A protein surface that mixes carboxylates with hydrocarbon sets a binder a difficult chemical problem: the nonpolar groups gain from being covered, whereas the charged ones give up their water only at a cost. The site considered here, on a YdhG-like domain-containing protein from Neolewinella, was of this kind. Its helices and an adjoining loop interspersed glutamates with aliphatic side chains, and a 90-residue minibinder faced it mainly through its second and third helices.

Target sequence: MEEIDSLYDNLPEEERIISTILRELIRETIPDCREKISWGAPFYYGRKSICFVWPASIPWGKLTSGVALGFTRGRELDHEGFLQFGDRKIIGRHIFISPEEIDVEQIVRLLQSASALDKK

Starting binder sequence: MINLEEYLKMVLENFPVNAKIRRLIKLIILVYREYPELPKDSKLRKELKEVIKRVVKQFNEALSETGDKKLKKFAISEEKVEEWLEEADQ

Predicted complex (target, then binder):
């Protein structure tokens, strides 16, 4: 809690705002998930890793701007083309440049699907 | 005179809203708190204004979807959203 708040306070404003919105959506949609800093960025766990939020300013995320919302079993989700995989076999992500790009209903549906997948 | 945050907290605390409405309320409050903290001329502040307007529309739609006549009364007009945002600009 306090660790993630501190991490976000040090981000550029655009990254902090997008990250904060995504964090709220994740915690409200999957209230039983556990939030933990893993490899420098917030990860969200049920039985296993479900999703993560990776602002560009945190190293090792392979993005130059914005904030990634990633799903560790993204290939197994019905994401309707929302997630990008690059060279990754299973991990998919979407990079948001602006808070206006966040489609709440789409994100909530995807989070619900990811949570259900984790519980199988 | 209450503001947007106080209004939504009143709804959340005093009426049995479903999970969708609860999420939308909490999101609106989150963004509304951030809005006045950004520089008045900033692109990001303008973007947050549009986010608030859009999520309030989603909140209104979610209220209507319940079929609950008492809850429908809490829908927020575009005009009222603009008034509350103008108050936050001061």
């Amino acid at each position: 809690m306090e660790e993630i708040d501190s991490l976000y306070d040090n981000l550029p404003e655009e990254e902090r705002i997008i990250s904060t919105i995504l964090r709220e959506l994740i915690r409200e949609t999957i209230p039983d998930c556990r939030e933990k800093i893993s490899w420098g960025a917030p990860f969200y766990y049920g039985r296993k890793s479900i999703c993560f939020v990776w602002p560009a300013s945190i190293p090792w995320g392979k993005l130059t701007s914005g904030v990634a919302l990633g799903f560790t079993r993204g290939r197994e989700l019905d994401h309707e083309g929302f997630l990008q995989f690059g060279d990754r076999k299973i991990i998919g992500r979407h990079i948001f440049i602006s808070p206006e790009e966040i489609d709440v209903e789409q994100i909530v549906r995807l989070l619900q699907s990811a949570s259900a997948l984790d519980k199988k | 005179m209450i503001n947007l945050e106080e209004y939504l907290k009143m709804v959340l605390e005093n009426f049995p809203v479903n999970a969708k409405i609860r999420r939308l309320i909490k999101l609106i409050i989150l963004v509304y708190r951030e809005y006045p903290e950004l520089p008045k001329d900033s692109k990001l502040r303008k973007e947050l204004k549009e986010v608030i307007k859009r999520v309030v529309k989603q909140f209104n739609e979610a209220l209507s979807e319940t079929g609950d006549k008492k809850l429908k009364k809490f829908a927020i007009s575009e005009e009222k959203v603009e008034e509350w945002l103008e108050e936050a600009d001061q």

All structures and binding effects described here were computed, and none was measured. At each step, a script made one mutation in the binder, working from the best design so far, and the variant was compared with that design.

## Step 1: p.Val31Ala

Val31, in the binder's second helix, rested against target Ile21. Shortening it with p.Val31Ala was expected to reduce affinity greatly. Alanine kept no steady contact, and binder Leu44 and Leu48 both lost target Ile17, with Leu48 also leaving target Pro99. Although binder Leu38 gained contact with target Glu13, the valine appeared to have supported a wider nonpolar cluster.

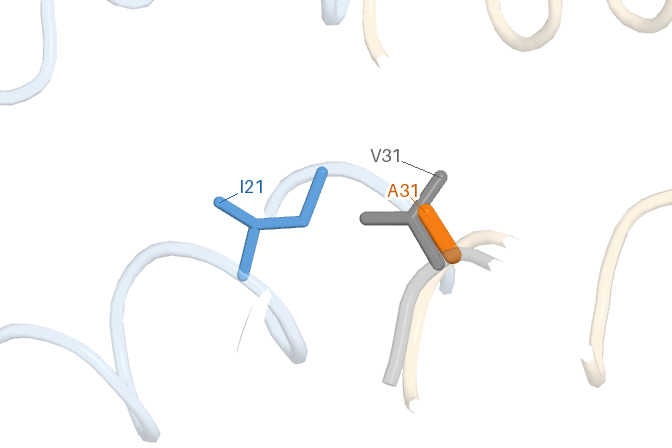
The p.Val31Ala mutation beside target Ile21, with the old side chain in gray, the new one in orange and target residues in blue. Dashes in these pictures mark polar contacts in a single prediction; the text counts only contacts that most of the models share.

## Step 2: p.Lys26Asn

The mutation p.Lys26Asn replaced a second-helix lysine that lay along target Glu28 and formed a salt bridge with it. The variant ranked worse. Asparagine only grazed target Glu24 and Glu28, presumably lacking both the reach and the charge to maintain the pairing.

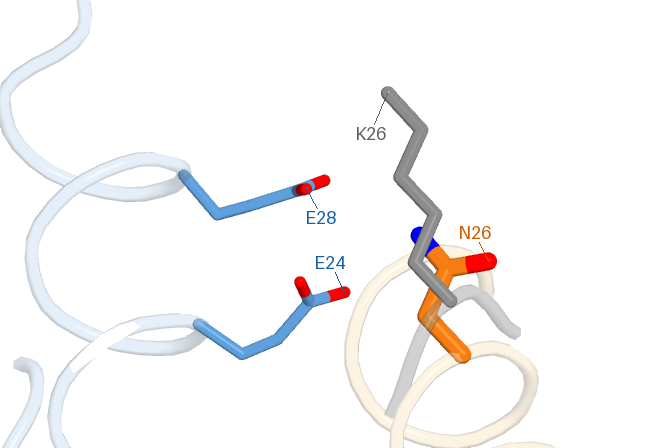
The p.Lys26Asn mutation with target Glu24 and Glu28.

## Step 3: p.Gln58Glu

In the binder's third helix, Gln58 made only glancing contact with target Val104. Converting its amide to a carboxylate, p.Gln58Glu, gave a far poorer predicted binder, which could not be placed on the target with confidence. Repulsion from nearby target Glu105 was a plausible cause, although no reliable structure supported it.

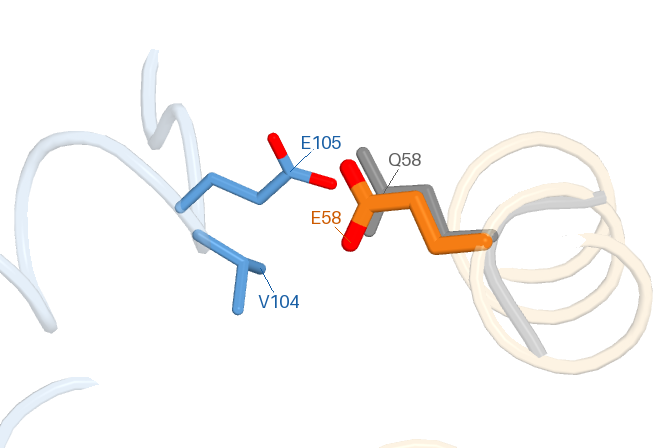
The p.Gln58Glu variant overlaid on the earlier design's pose, with target Val104 and Glu105.

## Step 4: p.Leu38Arg

Leu38, in a binder loop, brushed target Glu13. With p.Leu38Arg, the design ranked much worse. Arginine formed a salt bridge with that glutamate but also approached target Arg16, and binder Glu47 lost its hydrogen bond to target Ser98. These penalties may have outweighed the new ion pair.

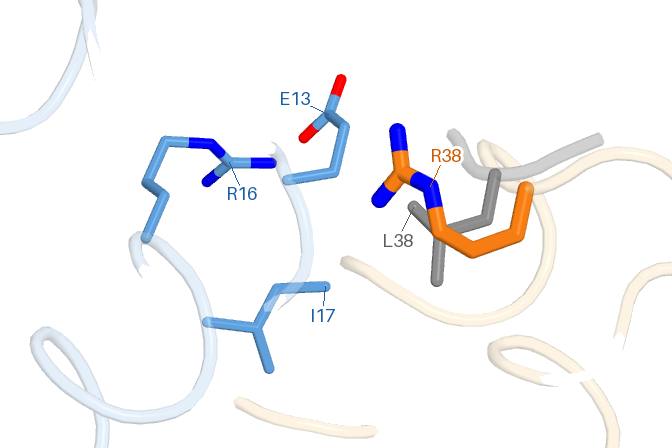
The p.Leu38Arg mutation with target Glu13, Arg16 and Ile17.

## Step 5: p.Glu47Arg

Glu47, in the binder's third helix, hydrogen-bonded to target Ser98 and lay against target Glu100, bringing like charges together. Reversing its charge with p.Glu47Arg was expected to reduce affinity sharply. Arginine formed salt bridges with target Glu14 and Glu100 and still touched Ser98, but the hydrogen bond disappeared, as did contact between binder Glu50 and target Glu100. Complementary charge apparently could not make up for a poor fit against this loop.

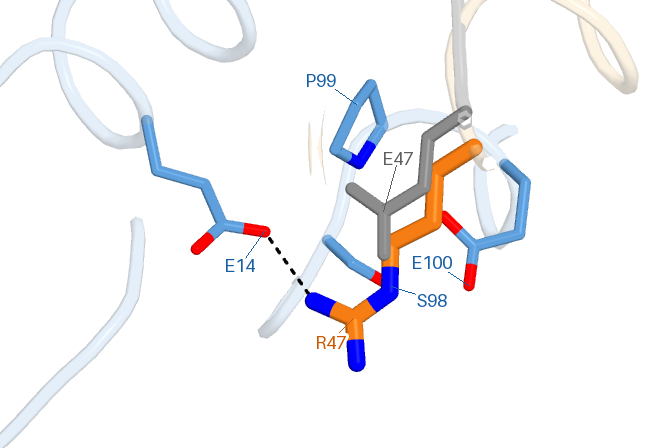
The p.Glu47Arg mutation with target Glu14, Ser98, Pro99 and Glu100.

## Step 6: p.Glu47His

With p.Glu47His, an imidazole replaced the same glutamate beside target Ser98 and Glu100. This variant also ranked far worse. Histidine touched both residues without hydrogen-bonding to either, and binder Glu50 again lost target Glu100. Removing the negative charge was not enough, perhaps because the bulky replacement supplied no hydrogen bond to the loop.

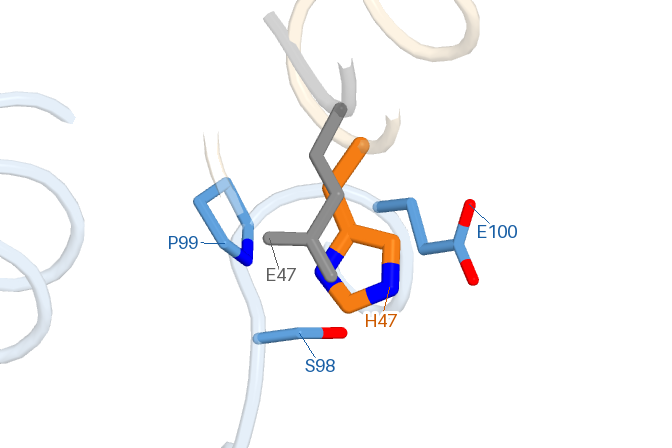
The p.Glu47His mutation with target Ser98, Pro99 and Glu100.

## Step 7: p.Lys26Tyr

The binder lysine paired with target Glu28 was next exchanged for an aromatic residue, p.Lys26Tyr. The result was a much poorer predicted binder with no dependable binding arrangement. Since neither asparagine nor tyrosine carried a positive charge, loss of the salt bridge offered a shared explanation, possibly compounded here by the rigid ring.

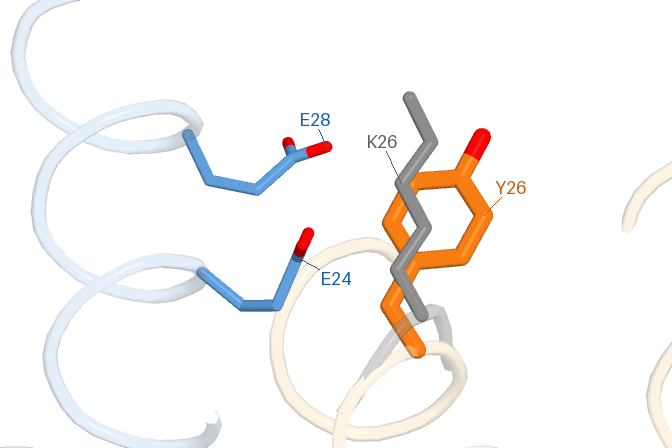
The p.Lys26Tyr mutation with target Glu24 and Glu28.

## Step 8: p.Leu48Asn

From the binder's third helix, Leu48 covered target Ile17 and Pro99. The polar substitution p.Leu48Asn was expected to reduce affinity markedly, and the position of the binder became uncertain. An amide would have been costly to dehydrate against these hydrocarbon groups, which offered it no hydrogen-bonding partner.

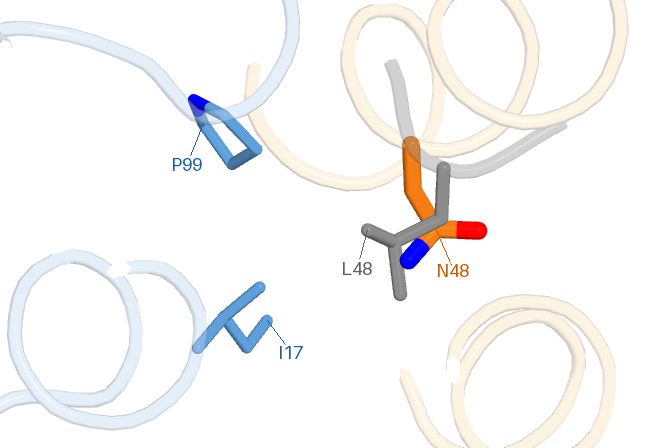
The p.Leu48Asn mutation with target Ile17 and Pro99.

## Step 9: p.Leu27Arg

The mutation p.Leu27Arg introduced a charge where a second-helix leucine had bridged target Ile21 and Val104. It ranked far worse, and no convincing complex emerged. Although the site as a whole was acidic, this position faced nonpolar side chains, which probably could not accommodate a guanidinium group.

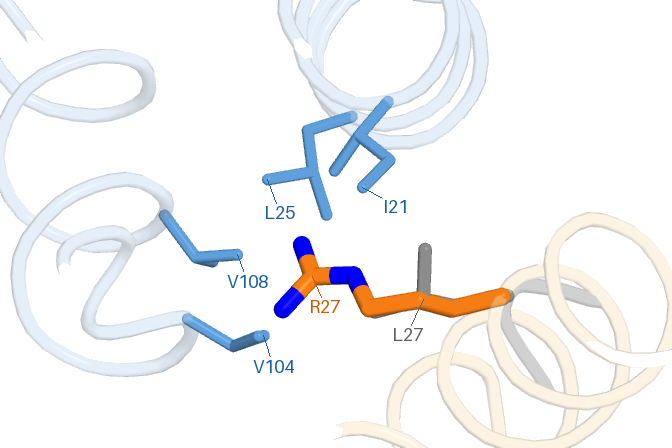
The p.Leu27Arg variant overlaid on the earlier design's pose, with target Ile21, Leu25, Val104 and Val108.

## Step 10: p.Val51Ile

Val51, in the binder's third helix, leaned on target Pro99 and Glu100. Adding one carbon through p.Val51Ile produced a substantially poorer predicted binder. Isoleucine kept the same partners and gained none, while binder Glu50 lost target Glu100. The contacts did not explain so large an effect.

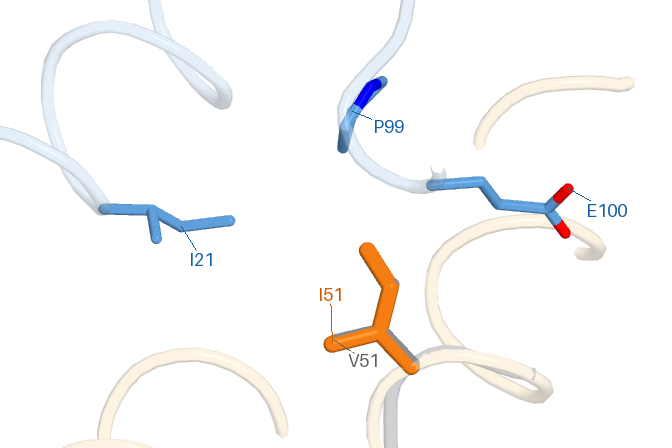
The p.Val51Ile mutation with target Ile21, Pro99 and Glu100.

## Step 11: p.Glu47Ser

The mutation p.Glu47Ser placed a small hydroxyl side chain where binder Glu47 had hydrogen-bonded to target Ser98, close to the charge of target Glu100. It was expected to enhance affinity and was carried forward, the first change to the starting design to be kept. Serine hydrogen-bonded to both the backbone and the side chain of target Glu100. Unlike arginine and histidine, it seemed to relieve the repulsion while fitting closely against the loop. Binder Glu50 lost target Glu100 here too, so that loss alone could not account for the earlier results.

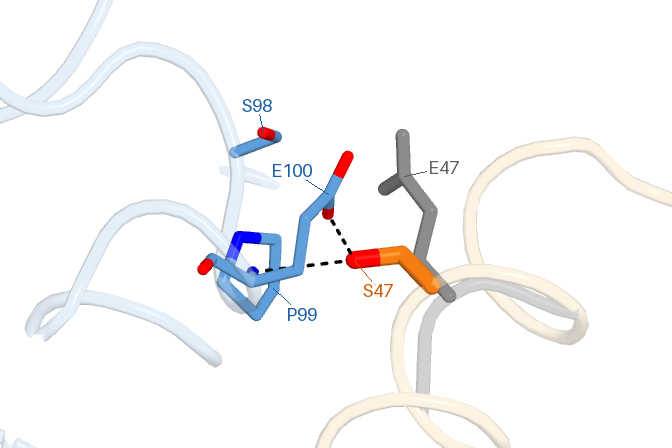
The p.Glu47Ser mutation with target Ser98, Pro99 and Glu100.

## Step 12: p.Val31Ala

In the design now carrying Ser47, binder Val31 still touched target Ile21, and p.Val31Ala was introduced again. It ranked worse, though less severely than before. Alanine again had no stable partner, and binder Leu48 lost target Pro99. In both backgrounds, the valine seemed to help seat neighboring side chains.

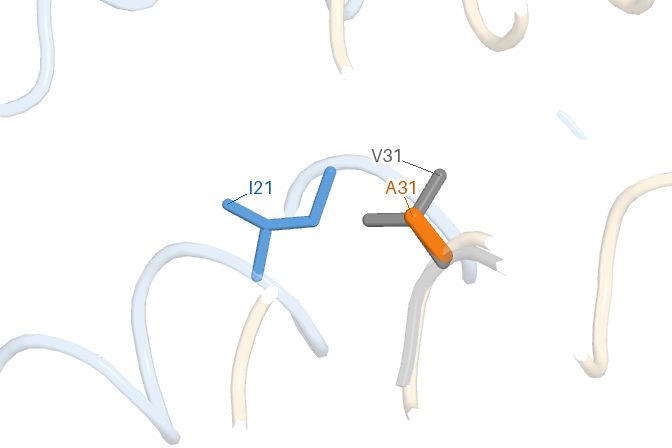
The p.Val31Ala mutation in the Ser47 design, with target Ile21.

## Step 13: p.Leu27Ala

The binder leucine spanning target Ile21 and Val104 was trimmed by p.Leu27Ala. A large reduction in affinity was predicted. Alanine retained only Val104. Binder Val55 gained contact with that same residue, and binder Gln58 hydrogen-bonded to target Asp103 and met target Glu105, but these additions did not compensate. Together with the arginine variant, this suggested that the position needed nonpolar bulk.

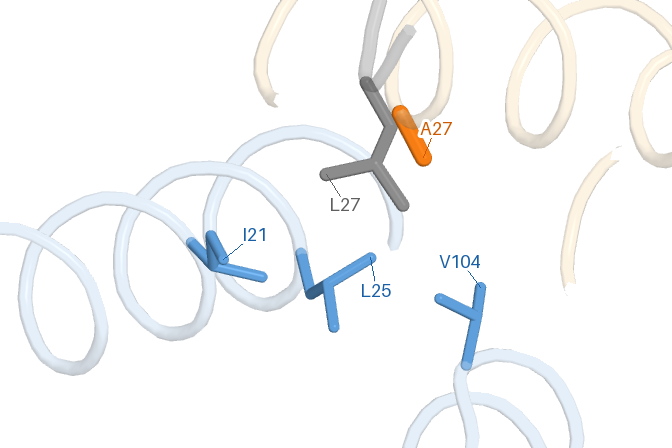
The p.Leu27Ala mutation with target Ile21, Leu25 and Val104.

## Step 14: p.Arg23Trp

Arg23, in the binder's second helix, lay across target Glu28 and Val108. The design bearing p.Arg23Trp was a far poorer predicted binder. Tryptophan kept both partners and added target Val104, but binder Ser47 lost its side-chain hydrogen bond to target Glu100. The indole may have shifted the binder, besides removing a positive charge from an acidic neighborhood.

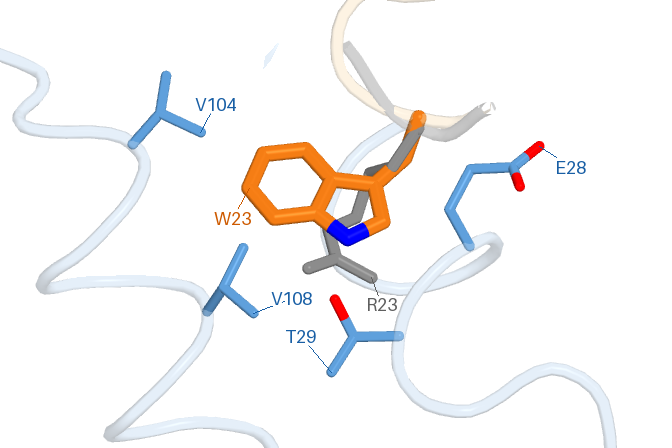
The p.Arg23Trp mutation with target Glu28, Thr29, Val104 and Val108.

## Step 15: p.Leu48Lys

With p.Leu48Lys, an amine replaced the binder leucine covering target Ile17 and Pro99. The variant ranked much worse. The binder adopted a different pose, in which the lysine formed a salt bridge with target Glu24. As with asparagine, a polar group appeared incompatible with the original nonpolar contact.

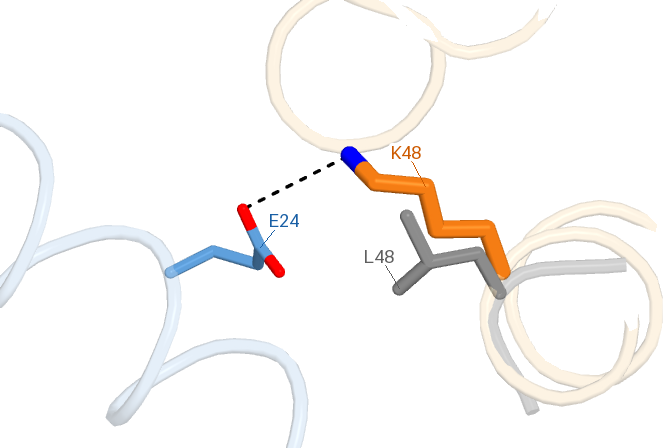
The p.Leu48Lys mutation with target Glu24, showing the old binder overlaid on the new pose.

## Step 16: p.Leu44Asn

Leu44, in the binder's third helix, contacted target Glu13, Glu14, Ile17 and Pro99. The mutation p.Leu44Asn was expected to reduce affinity considerably. Asparagine held only Glu14 and Ile17, although binder Leu38 picked up target Glu13 and binder Ser47 met target Pro99. Leucine had probably been better suited to covering both the nonpolar residues and the glutamates' methylene groups.

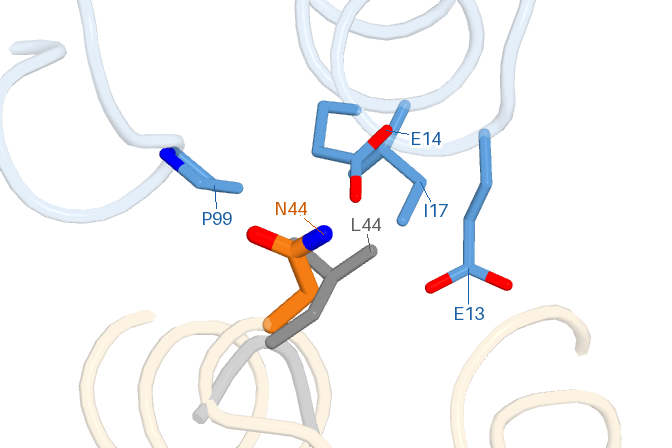
The p.Leu44Asn mutation with target Glu13, Glu14, Ile17 and Pro99.

## Step 17: p.Val51Phe

The mutation p.Val51Phe put an aromatic ring in place of the binder valine adjoining target Pro99 and Glu100. This gave a better predicted binder, which became the best design so far. Phenylalanine kept Pro99 and extended to target Ile21, Ile102 and Val104, apparently filling a nonpolar recess that isoleucine had not reached.

Its neighbors rearranged. Binder Leu27 traded target Ile21 for Glu24, binder Leu48 left target Ile17, and binder Ser47 lay against target Glu100, retaining only the backbone hydrogen bond. The ring's contacts seemed to outweigh these losses.

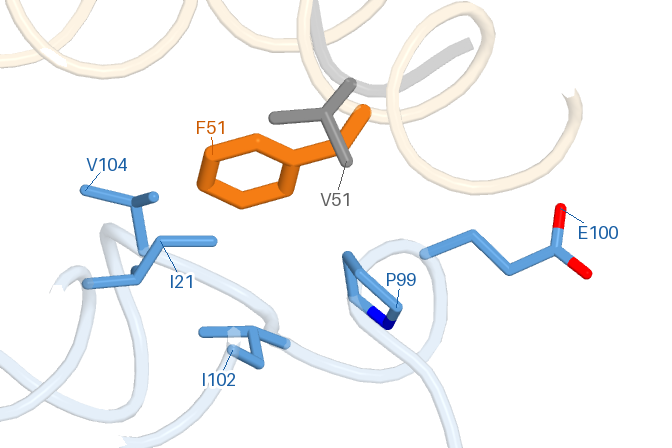
The p.Val51Phe mutation with target Ile21, Pro99, Glu100, Ile102 and Val104.

## Step 18: p.Glu37Lys

Glu37, in the binder's second helix, had no persistent contact with the target. The charge reversal p.Glu37Lys left predicted affinity essentially unchanged and was not retained. Lysine likewise found no partner, suggesting that added positive charge did little at this distance from the acidic surface.

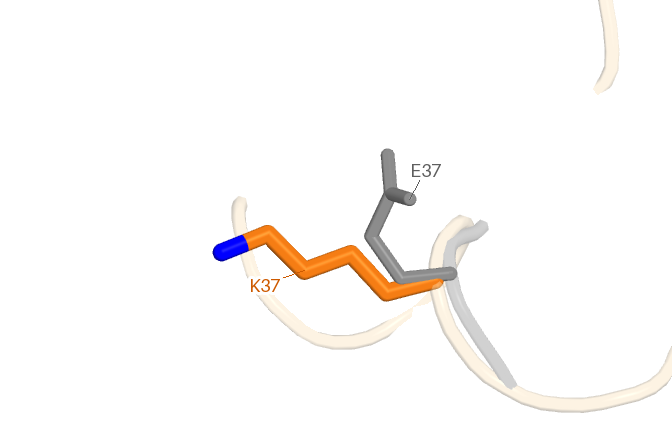
The p.Glu37Lys mutation, with no target residue near enough to be drawn.

## Step 19: p.Arg23Ile

The binder arginine lying over target Glu28 and Val108 was replaced through p.Arg23Ile, and the variant ranked worse. Isoleucine touched only Glu28. Binder Leu27 and Leu30 shifted from target Glu24 to Ile21, binder Val31 lost that isoleucine, and binder Leu48 regained target Ile17. As with tryptophan, a nonpolar residue seemed an inadequate substitute for a long, flexible cation.

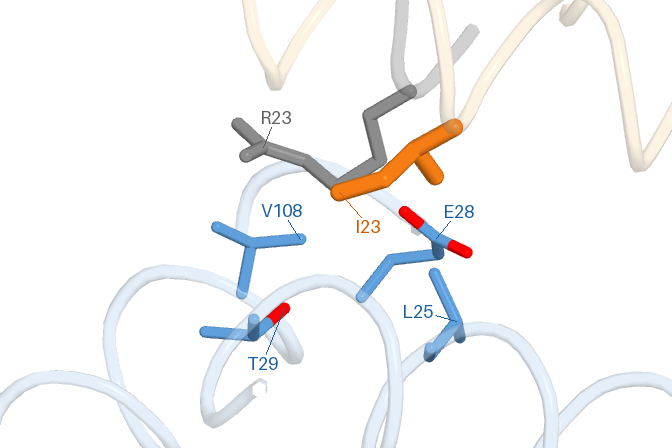
The p.Arg23Ile mutation with target Leu25, Glu28, Thr29 and Val108.

## Requirements of the site

The best design overall combined p.Glu47Ser with p.Val51Phe. It ranked far better than the starting design, and its interface was predicted with confidence.

Final binder sequence: MINLEEYLKMVLENFPVNAKIRRLIKLIILVYREYPELPKDSKLRKSLKEFIKRVVKQFNEALSETGDKKLKKFAISEEKVEEWLEEADQ

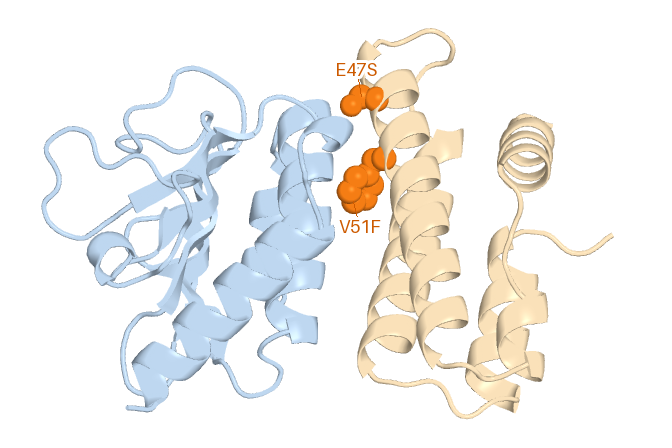
The final complex, with the target in pale blue, the binder in pale orange and the side chains differing from the start as orange spheres.

The predictions favored a nonpolar center over target Ile17, Ile21, Pro99, Ile102 and Val104. On the binder, this meant leucines at positions 27, 44 and 48, valine at 31, and phenylalanine at 51, where the ring reached a recess that the smaller branched residues did not. Truncating this cluster or introducing polar groups into it was consistently disfavored.

Around that center, the predictions favored a small hydrogen-bonding residue at binder position 47, against the backbone of target Glu100, and long cationic side chains at positions 23 and 26, beside target Glu28. The final model also retained binder Leu30 on target Thr20 and Glu24, a salt bridge from binder Glu34 to target Arg16, and a hydrogen bond from binder Arg54 to the backbone of target Glu100, none of which was probed by mutation.

The choices to avoid, by these predictions, included a carboxylate at binder position 58, bulky basic residues at 47 and arginine at 38. Despite the target's many glutamates, every variant whose new side chain formed a salt bridge ranked far worse, and the computed gains came from side chains that appeared to fit their immediate surroundings.